# Designing a minibinder for Immunity protein 53

The target is Immunity protein 53 from Pseudomonas.

Target sequence: MHNVRLIKYVWTHQTPEISSEWSKFLLEVELPFVPFHGLNIQLPDQRAWRIRDVEWNVEEQTFRCHIEDQFMNLLDVDDSYEDWIDTLLECGWELSGRYTNEHNNT

Starting binder sequence: GVEVERDGDRTTITGDVRRRDRNEVERAIMDFFMRQPRPNNITVRIIVTDPPTGDQDAPTRITVIFIAEPSNPNAQRLIAAFDRFLRRVVAQQ

All structures and binding effects described here are computed rather than measured.

## Trial 1: R38E, T43V and V44P

The binder's loop residue Arg38 grazes target Arg5, Glu60 and Ser96. In binder strand 3, Thr43 brushes target Arg98, while Val44 pairs its backbone with target Arg98 and Thr100 and rests against Tyr99.

The variant's predicted affinity falls sharply, so the starting design remains the incumbent, the best design so far. No reliable bound arrangement emerges. Proline lacks the backbone NH used in strand pairing, which makes V44P a suspect, though it is not tested alone.

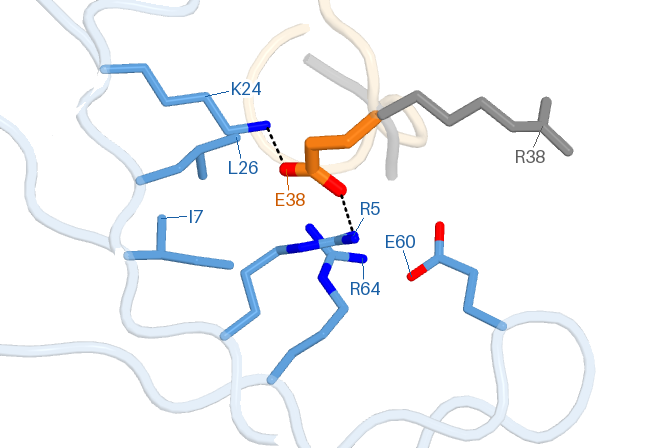
R38E near target Arg5, Lys24, Glu60 and Arg64, with the old side chain gray, the new one orange and target residues blue. In every panel, a dashed line is a polar contact in that particular model; the text goes by what most predictions agree on, which may be fewer bonds.

## Trial 2: R38L

This replacement puts leucine in place of binder Arg38, with its faint contacts to target Arg5, Glu60 and Ser96.

Against the incumbent, R38L is predicted to bind better, and it is carried forward. Leu38 skims the same target residues, plus Leu26. Removing a positive charge near target Arg5 may help, but such light contacts explain little.

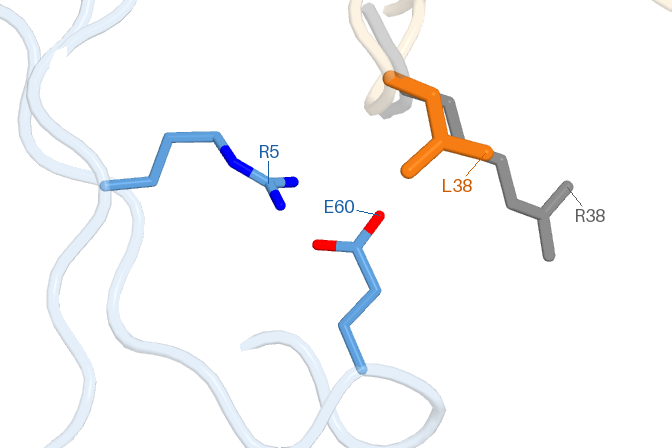
R38L beside target Arg5 and Glu60.

## Trial 3: V48T

Val48, in binder strand 3, makes backbone hydrogen bonds with target Glu102 and Asn104 and leans on His103. Threonine has a similar shape but carries a hydroxyl.

For this binder, V48T is expected to hinder binding severely, and it is dropped. The variant cannot be placed on the target with confidence, leaving no contacts to explain why so small a change costs so much.

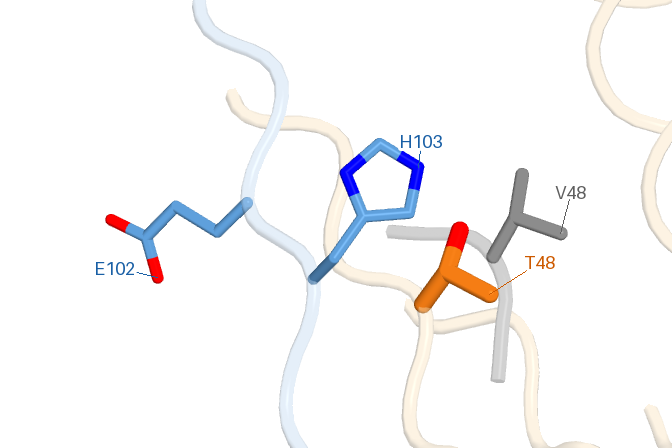
V48T next to target Glu102 and His103.

## Trial 4: F33L, M34L, P39R and N41Q

In binder helix 1, Phe33 lies against target Tyr99, while Met34 contacts target Tyr9 and Trp22 and bonds through its backbone to Tyr9 and Lys24. In the binder's loop, Pro39 touches target Leu26 and Glu94, and Asn41 pairs with target Ser96.

The modelled interaction suffers badly, and the incumbent stays. Binder Arg39 gains salt bridges to target Glu28 and Glu94, but Leu34 loses the bond to target Lys24, and Gln41 trades its backbone pairing for a bond to target Glu94. These losses may outweigh the new charge pairs.

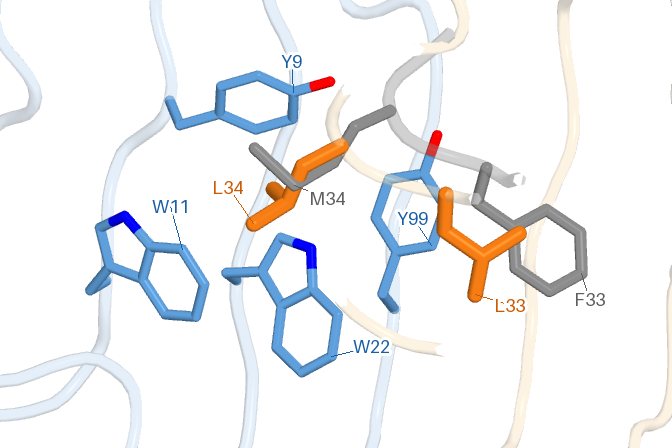
M34L and F33L among target Tyr9, Trp11, Trp22 and Tyr99.

## Trial 5: P37D

The binder's loop residue Pro37 bonds through its backbone to target Arg5 and sits against Glu60. Aspartate adds negative charge and flexibility.

The P37D variant's computed affinity drops steeply, and it is set aside. There is no dependable model of the complex. Losing proline's rigidity may unsettle the loop in this particular sequence.

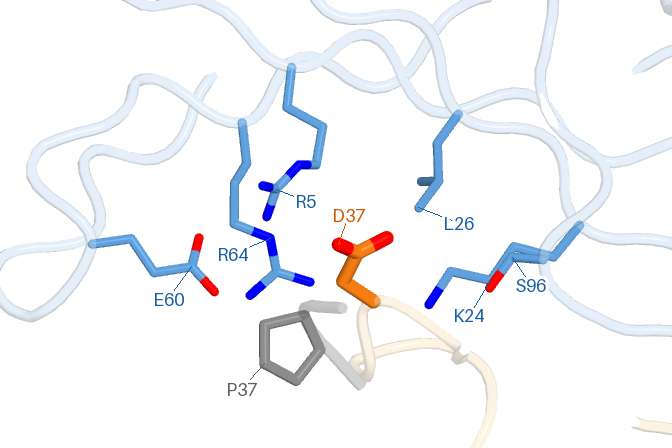
P37D laid onto the earlier design's pose, near target Arg5, Lys24, Glu60 and Arg64.

## Trial 6: P37D, N41Q and V48T

These replacements combine changes at binder Pro37, beside target Arg5 and Glu60; binder Asn41, paired with target Ser96; and binder Val48, paired with target Glu102 and Asn104.

Compared with the incumbent, the combination is predicted to bind better, and all three are kept. Asp37 forms salt bridges with target Arg5, Lys24 and Arg64. Gln41 settles against target Leu95, and Thr48 preserves the strand pairing. Matching that positive patch plausibly helps, yet P37D and V48T each fare poorly alone. The benefit appears to depend on the combination, for reasons the contacts do not reveal.

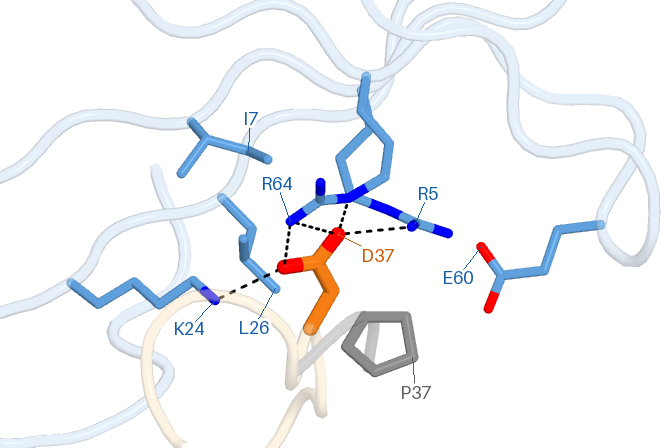
P37D with target Arg5, Lys24, Leu26 and Arg64.

## Trial 7: D37N, Q41E, I46A and D50N

Binder Asp37 bridges to the target's positive patch, and Gln41 touches target Leu95. Along strand 3, Ile46 pairs with target Thr100 and Glu102, and Asp50 with target Asn104 and Thr106.

For this binder, the set is predicted to hinder binding greatly, and it is discarded. No convincing complex forms. Neutralizing Asp37 and shrinking Ile46 could both contribute, but their effects cannot be separated.

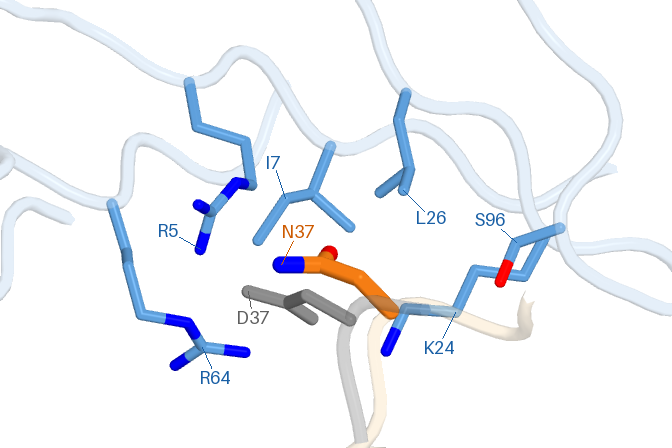
D37N laid onto the earlier design's pose, near target Arg5, Lys24 and Arg64.

## Trial 8: P39K, N40I and I47V

In the binder's loop, Pro39 rests on target Glu94, and Asn40 just reaches target Leu95 and Ser96. Ile47, in strand 3, contacts target Glu102.

The predicted interaction suffers heavily, so the incumbent holds. Lys39 bridges to target Glu28, the Ile40 backbone bonds to target Ser96, and Val47 keeps its contact. However, binder Met34 and Asp37 both lose their bonds to target Lys24, suggesting that the loop gains new partners at the expense of more useful ones.

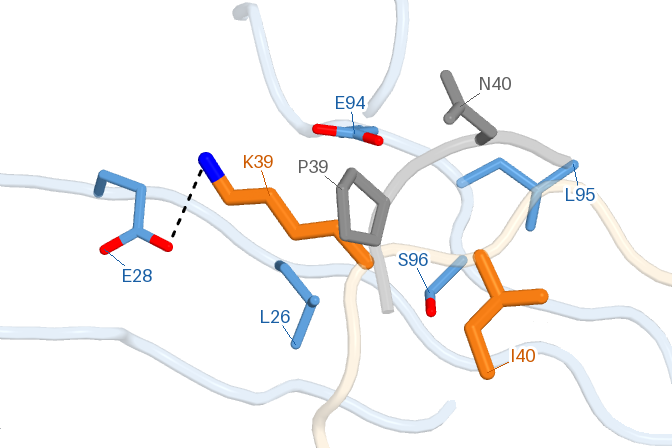
P39K and N40I near target Leu26, Glu28, Glu94 and Ser96.

## Trial 9: I46Q

Binder Ile46 meets target Thr100 and Glu102 through its backbone. Glutamine makes this strand position polar.

The I46Q variant's expected affinity decreases sharply, and it is not kept. The pairing survives and Gln46 touches target Asn101, although binder Met34 loses its bond to target Arg64. The contacts hardly explain so large a drop. Perhaps the branched, hydrophobic isoleucine supports the binder's own fold.

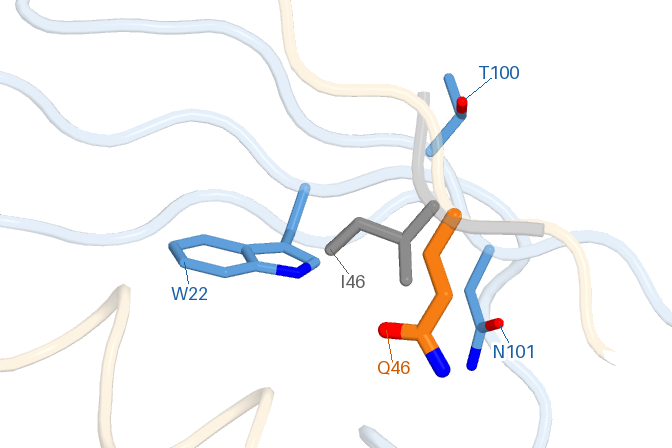
I46Q near target Trp22, Thr100 and Asn101.

## Trial 10: D37Q

Binder Asp37 pairs its charge with target Arg5, Lys24 and Arg64. Glutamine is longer and neutral.

Set against the incumbent, D37Q is predicted to bind far worse, and aspartate stays. Gln37 contacts target Ile7 and Arg64 and bonds through its backbone to Arg5, but the salt bridges vanish. Binder Met34 also loses its bonds to target Lys24 and Arg64. Polarity alone seems a poor substitute for charge here.

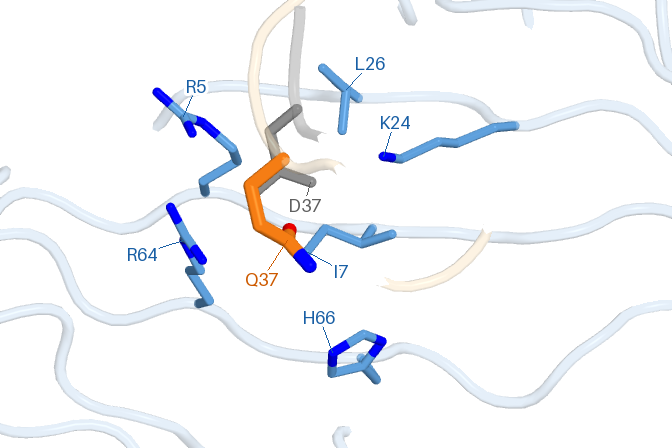
D37Q among target Arg5, Ile7, Lys24 and Arg64.

## Trial 11: D37E, P39R, I42H and T49S

Binder Asp37 faces the positive patch, and Pro39 touches target Glu94. In strand 3, Ile42 pairs with target Arg98, and Thr49 lies against target Asn104 and Thr106.

For this binder, these replacements strongly hinder predicted binding, and none is retained. Glu37 bridges to target Arg5 and Arg64 but misses Lys24 and approaches the like-charged Glu60. Binder His42 gains bonds to target Ser96 and Tyr99, while Arg39 and Ser49 make only glancing contact. The longer acid may fit less well, though the other replacements could share the blame.

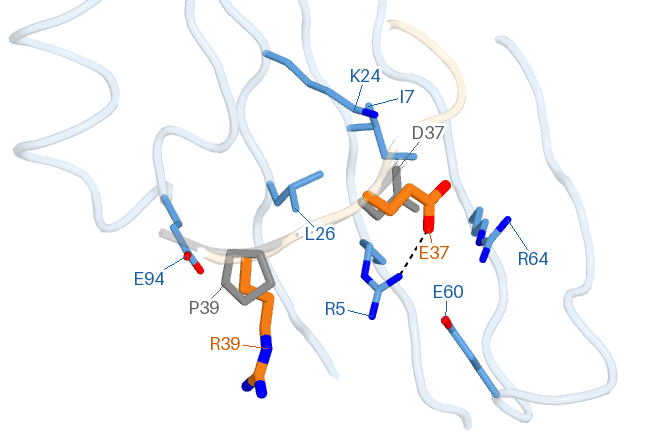
D37E and P39R near target Arg5, Lys24, Glu60, Arg64 and Glu94.

## Trial 12: F33K, M34E, D37E and T43V

The binder's Phe33 rests on target Tyr99, and its Met34 on target Tyr9 and Trp11. Asp37 holds the loop's salt bridges, and Thr43 grazes target Arg98.

The computed interaction suffers severely, leaving the incumbent in place. No trustworthy binding geometry is found. One likely problem is that charged side chains, which are costly to shield from water, replace hydrophobic ones facing an aromatic surface.

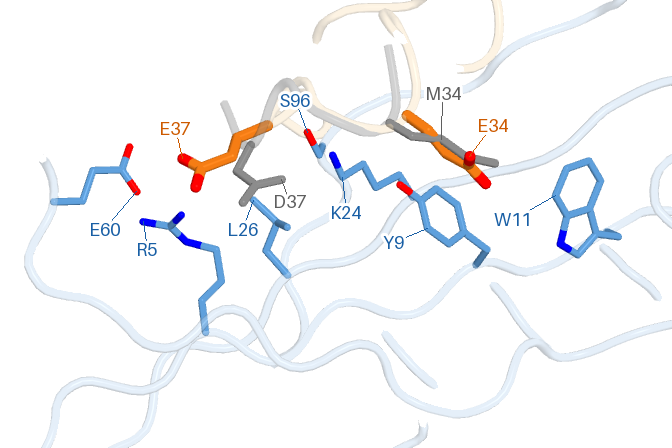
D37E and M34E laid onto the earlier design's pose, near target Arg5, Tyr9, Trp11 and Lys24.

## Trial 13: D21N

Asp21, in binder helix 1, has no lasting contact with the target. Asparagine removes its charge.

The D21N variant's predicted affinity decreases, and the incumbent stands. Asn21 makes no steady contact either. Elsewhere, binder Ile42 gains pairing with target Ser96, while Met34 loses its bonds to target Lys24 and Arg64. The effect is presumably indirect.

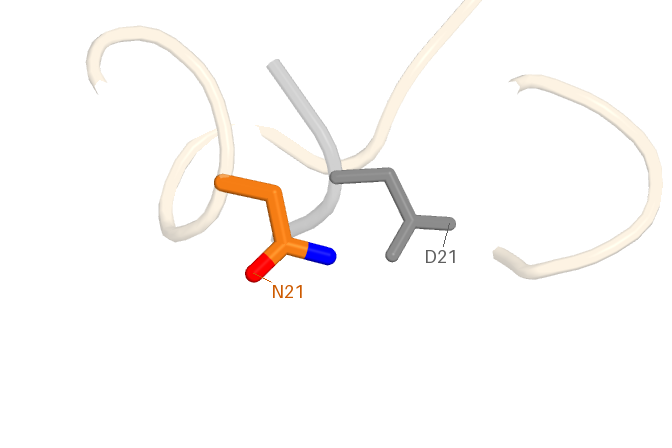
D21N, with no target residue close enough to be drawn.

## Trial 14: D37K, T48V and P70E

Binder Asp37 engages the positive patch, Thr48 pairs with target Glu102 and Asn104, and Pro70 occupies a binder loop without steady target contact.

Relative to the incumbent, this variant is predicted to bind far worse, and it is rejected. Its position on the target is unresolved. Repulsion between Lys37 and target Arg5, Lys24 and Arg64 is a reasonable guess, though the charge reversal is not isolated.

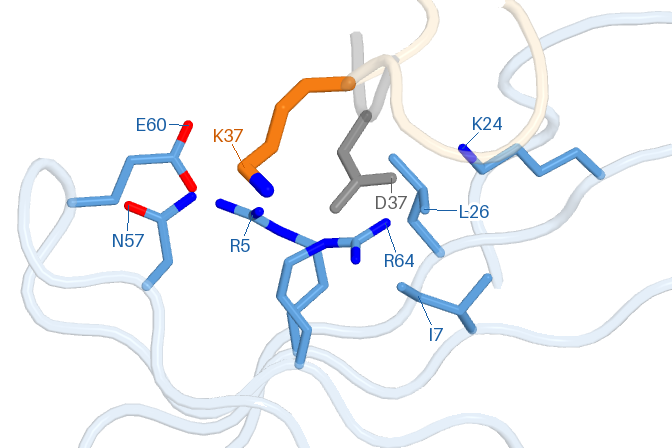
D37K laid onto the earlier design's pose, near target Arg5, Lys24 and Arg64.

## Trial 15: R35L, Q41L and P52I

Arg35, in binder helix 1, lightly touches target Lys24 and Arg64. The binder's loop residues Gln41 and Pro52 rest on target Leu95 and Thr106, respectively.

For this binder, the set is predicted to be roughly binding-neutral, so the incumbent remains. Each new residue keeps its predecessor's contacts, which suggests that these positions can accommodate aliphatic side chains, at least together.

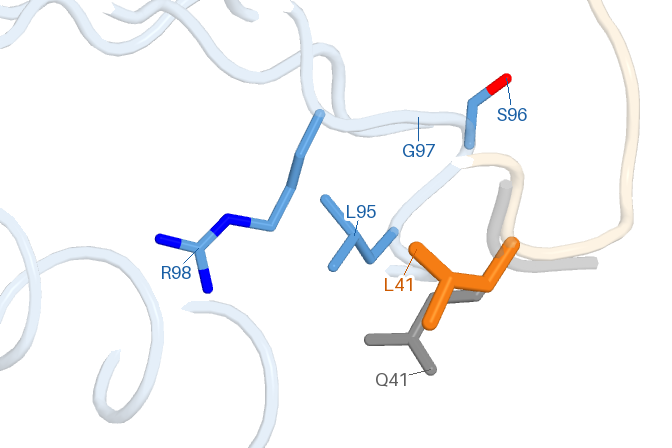
Q41L alongside target Leu95, Ser96, Gly97 and Arg98.

## Trial 16: Q41F, R45D and T49M

Binder Gln41 touches target Leu95. In strand 3, Arg45 forms a salt bridge with target Glu102, and Thr49 contacts target Asn104 and Thr106.

The modelled interaction suffers greatly, and the variant is dropped. Phe41 meets target Glu94 and Ser96, and Met49 keeps its neighbors, but Asp45 exchanges the salt bridge for a hydrogen bond to target Thr100. The binder's helix also loses packing against target Tyr9 and Tyr99. Either loss could matter.

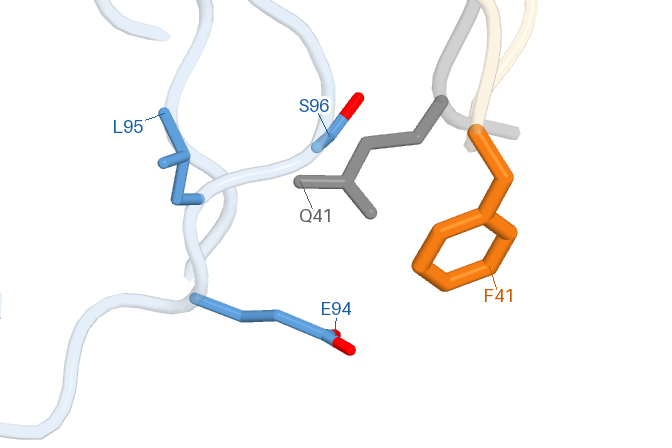
Q41F near target Glu94, Leu95 and Ser96, with the old binder laid onto the new pose.

## Trial 17: P39N, I42L, T48K and T49Q

Binder Pro39 contacts target Glu94, and Ile42 pairs with target Arg98. The binder's Thr48 and Thr49 run along the target from Glu102 to Thr106.

The variant's computed affinity is much lower, so nothing carries forward. Strand pairing persists, with new hydrogen bonds from Asn39 to target Glu94 and from Lys48 to target Asn101. Yet binder Gln49 scarcely reaches its neighbors, and Met34 and Asp37 lose their bonds to target Lys24. As in trial 8, added bonds may not compensate for that loss.

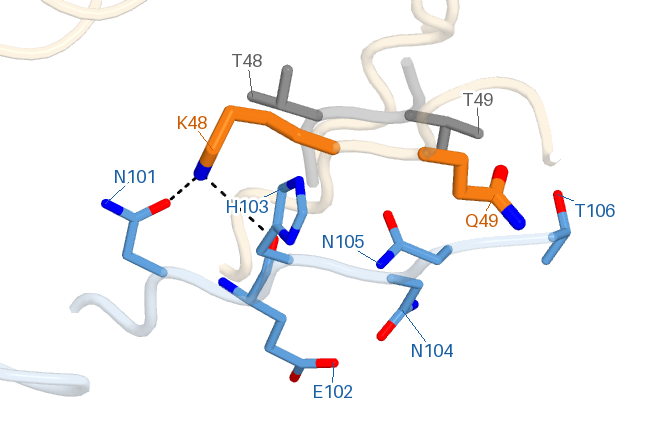
T48K and T49Q along target Asn101 through Thr106.

## Trial 18: D37L

Binder Asp37, salt-bridged to target Arg5, Lys24 and Arg64, becomes leucine, which branches similarly but is hydrophobic.

Next to the incumbent, D37L is predicted to bind far worse, and it is discarded. Leu37 merely leans on target Arg64, and binder Met34 and Leu38 lose backbone hydrogen bonds to the target. Together with D37Q, this suggests that aspartate's charge also helps position the surrounding backbone.

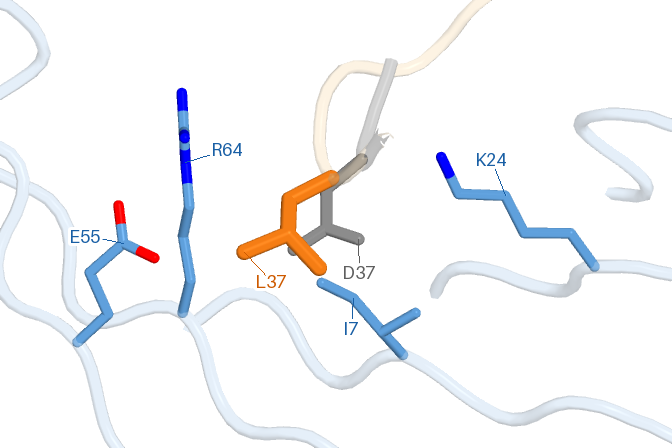
D37L near target Ile7, Lys24, Glu55 and Arg64, with the old binder laid onto the new pose.

## Trial 19: R10E, D21N, E24A and L38W

The binder's Arg10, in strand 2, and its Asp21 and Glu24, in helix 1, have no persistent target contacts. Its loop residue Leu38 bonds through the backbone to target Ser96.

For this binder, the set is predicted to help binding, and the variant becomes the incumbent. Trp38 keeps the backbone bond, the other three still lack steady contacts, and binder Met34 regains its contact with target Trp22. That packing may contribute, but no single replacement can take the credit, and D21N alone is unfavorable in trial 13.

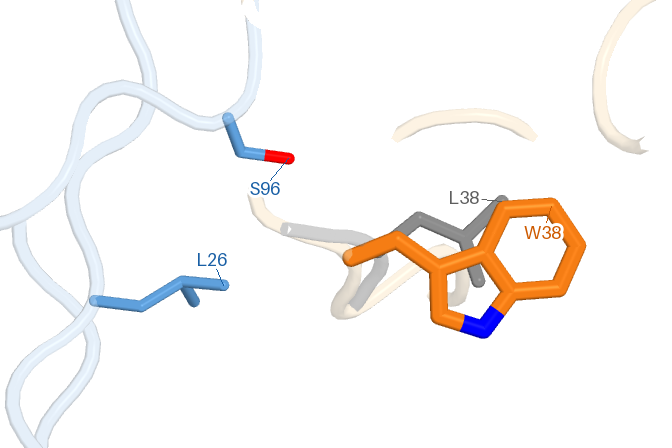
L38W near target Leu26 and Ser96.

## The final design

The best design overall comes from trial 19 and is predicted to bind far better than the start, with a confidently modelled interface. It carries R10E, D21N, E24A, P37D, R38W (by way of leucine), N41Q and V48T.

Final binder sequence: GVEVERDGDETTITGDVRRRNRNAVERAIMDFFMRQDWPNQITVRIITTDPPTGDQDAPTRITVIFIAEPSNPNAQRLIAAFDRFLRRVVAQQ

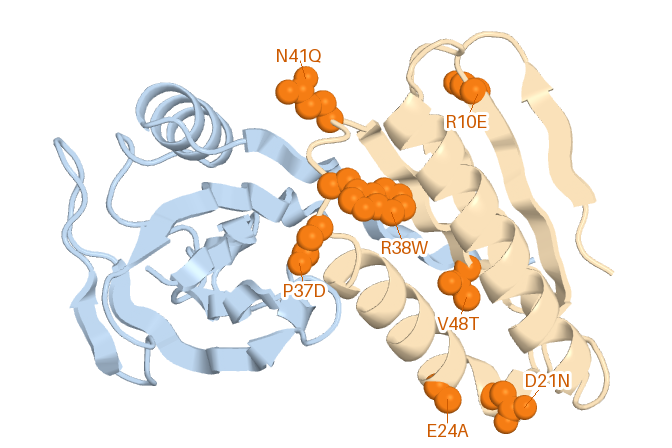
The final complex, with the target pale blue, the binder pale orange and side chains that differ from the start as orange spheres.

## What this target wants from a binder

The predictions favor a binder strand whose positions 42, 44, 46, 48 and 50 pair with the target's backbone from Arg98 to Thr106. Branched side chains suit much of it: Ile42, Val44, Ile46 and, depending on context, valine or threonine at 48. Binder Arg45 complements target Glu102. Glutamine at 46 is disfavored, and proline within the strand probably is too.

They also favor hydrophobic helix residues, the binder's Met30, Phe33 and Met34, against target Tyr9, Trp11, Trp22 and Tyr99. Charges on this face look risky, though they are tried only in combination.

In the loop, the predictions favor aspartate at binder position 37, facing target Arg5, Lys24 and Arg64. It is unfavorable when introduced alone, but once it arrives with Gln41 and Thr48, every variant that replaces it is predicted to bind far worse. Pro39 also seems worth keeping, and new contacts appear to be a poor trade when they cost the bonds to target Lys24.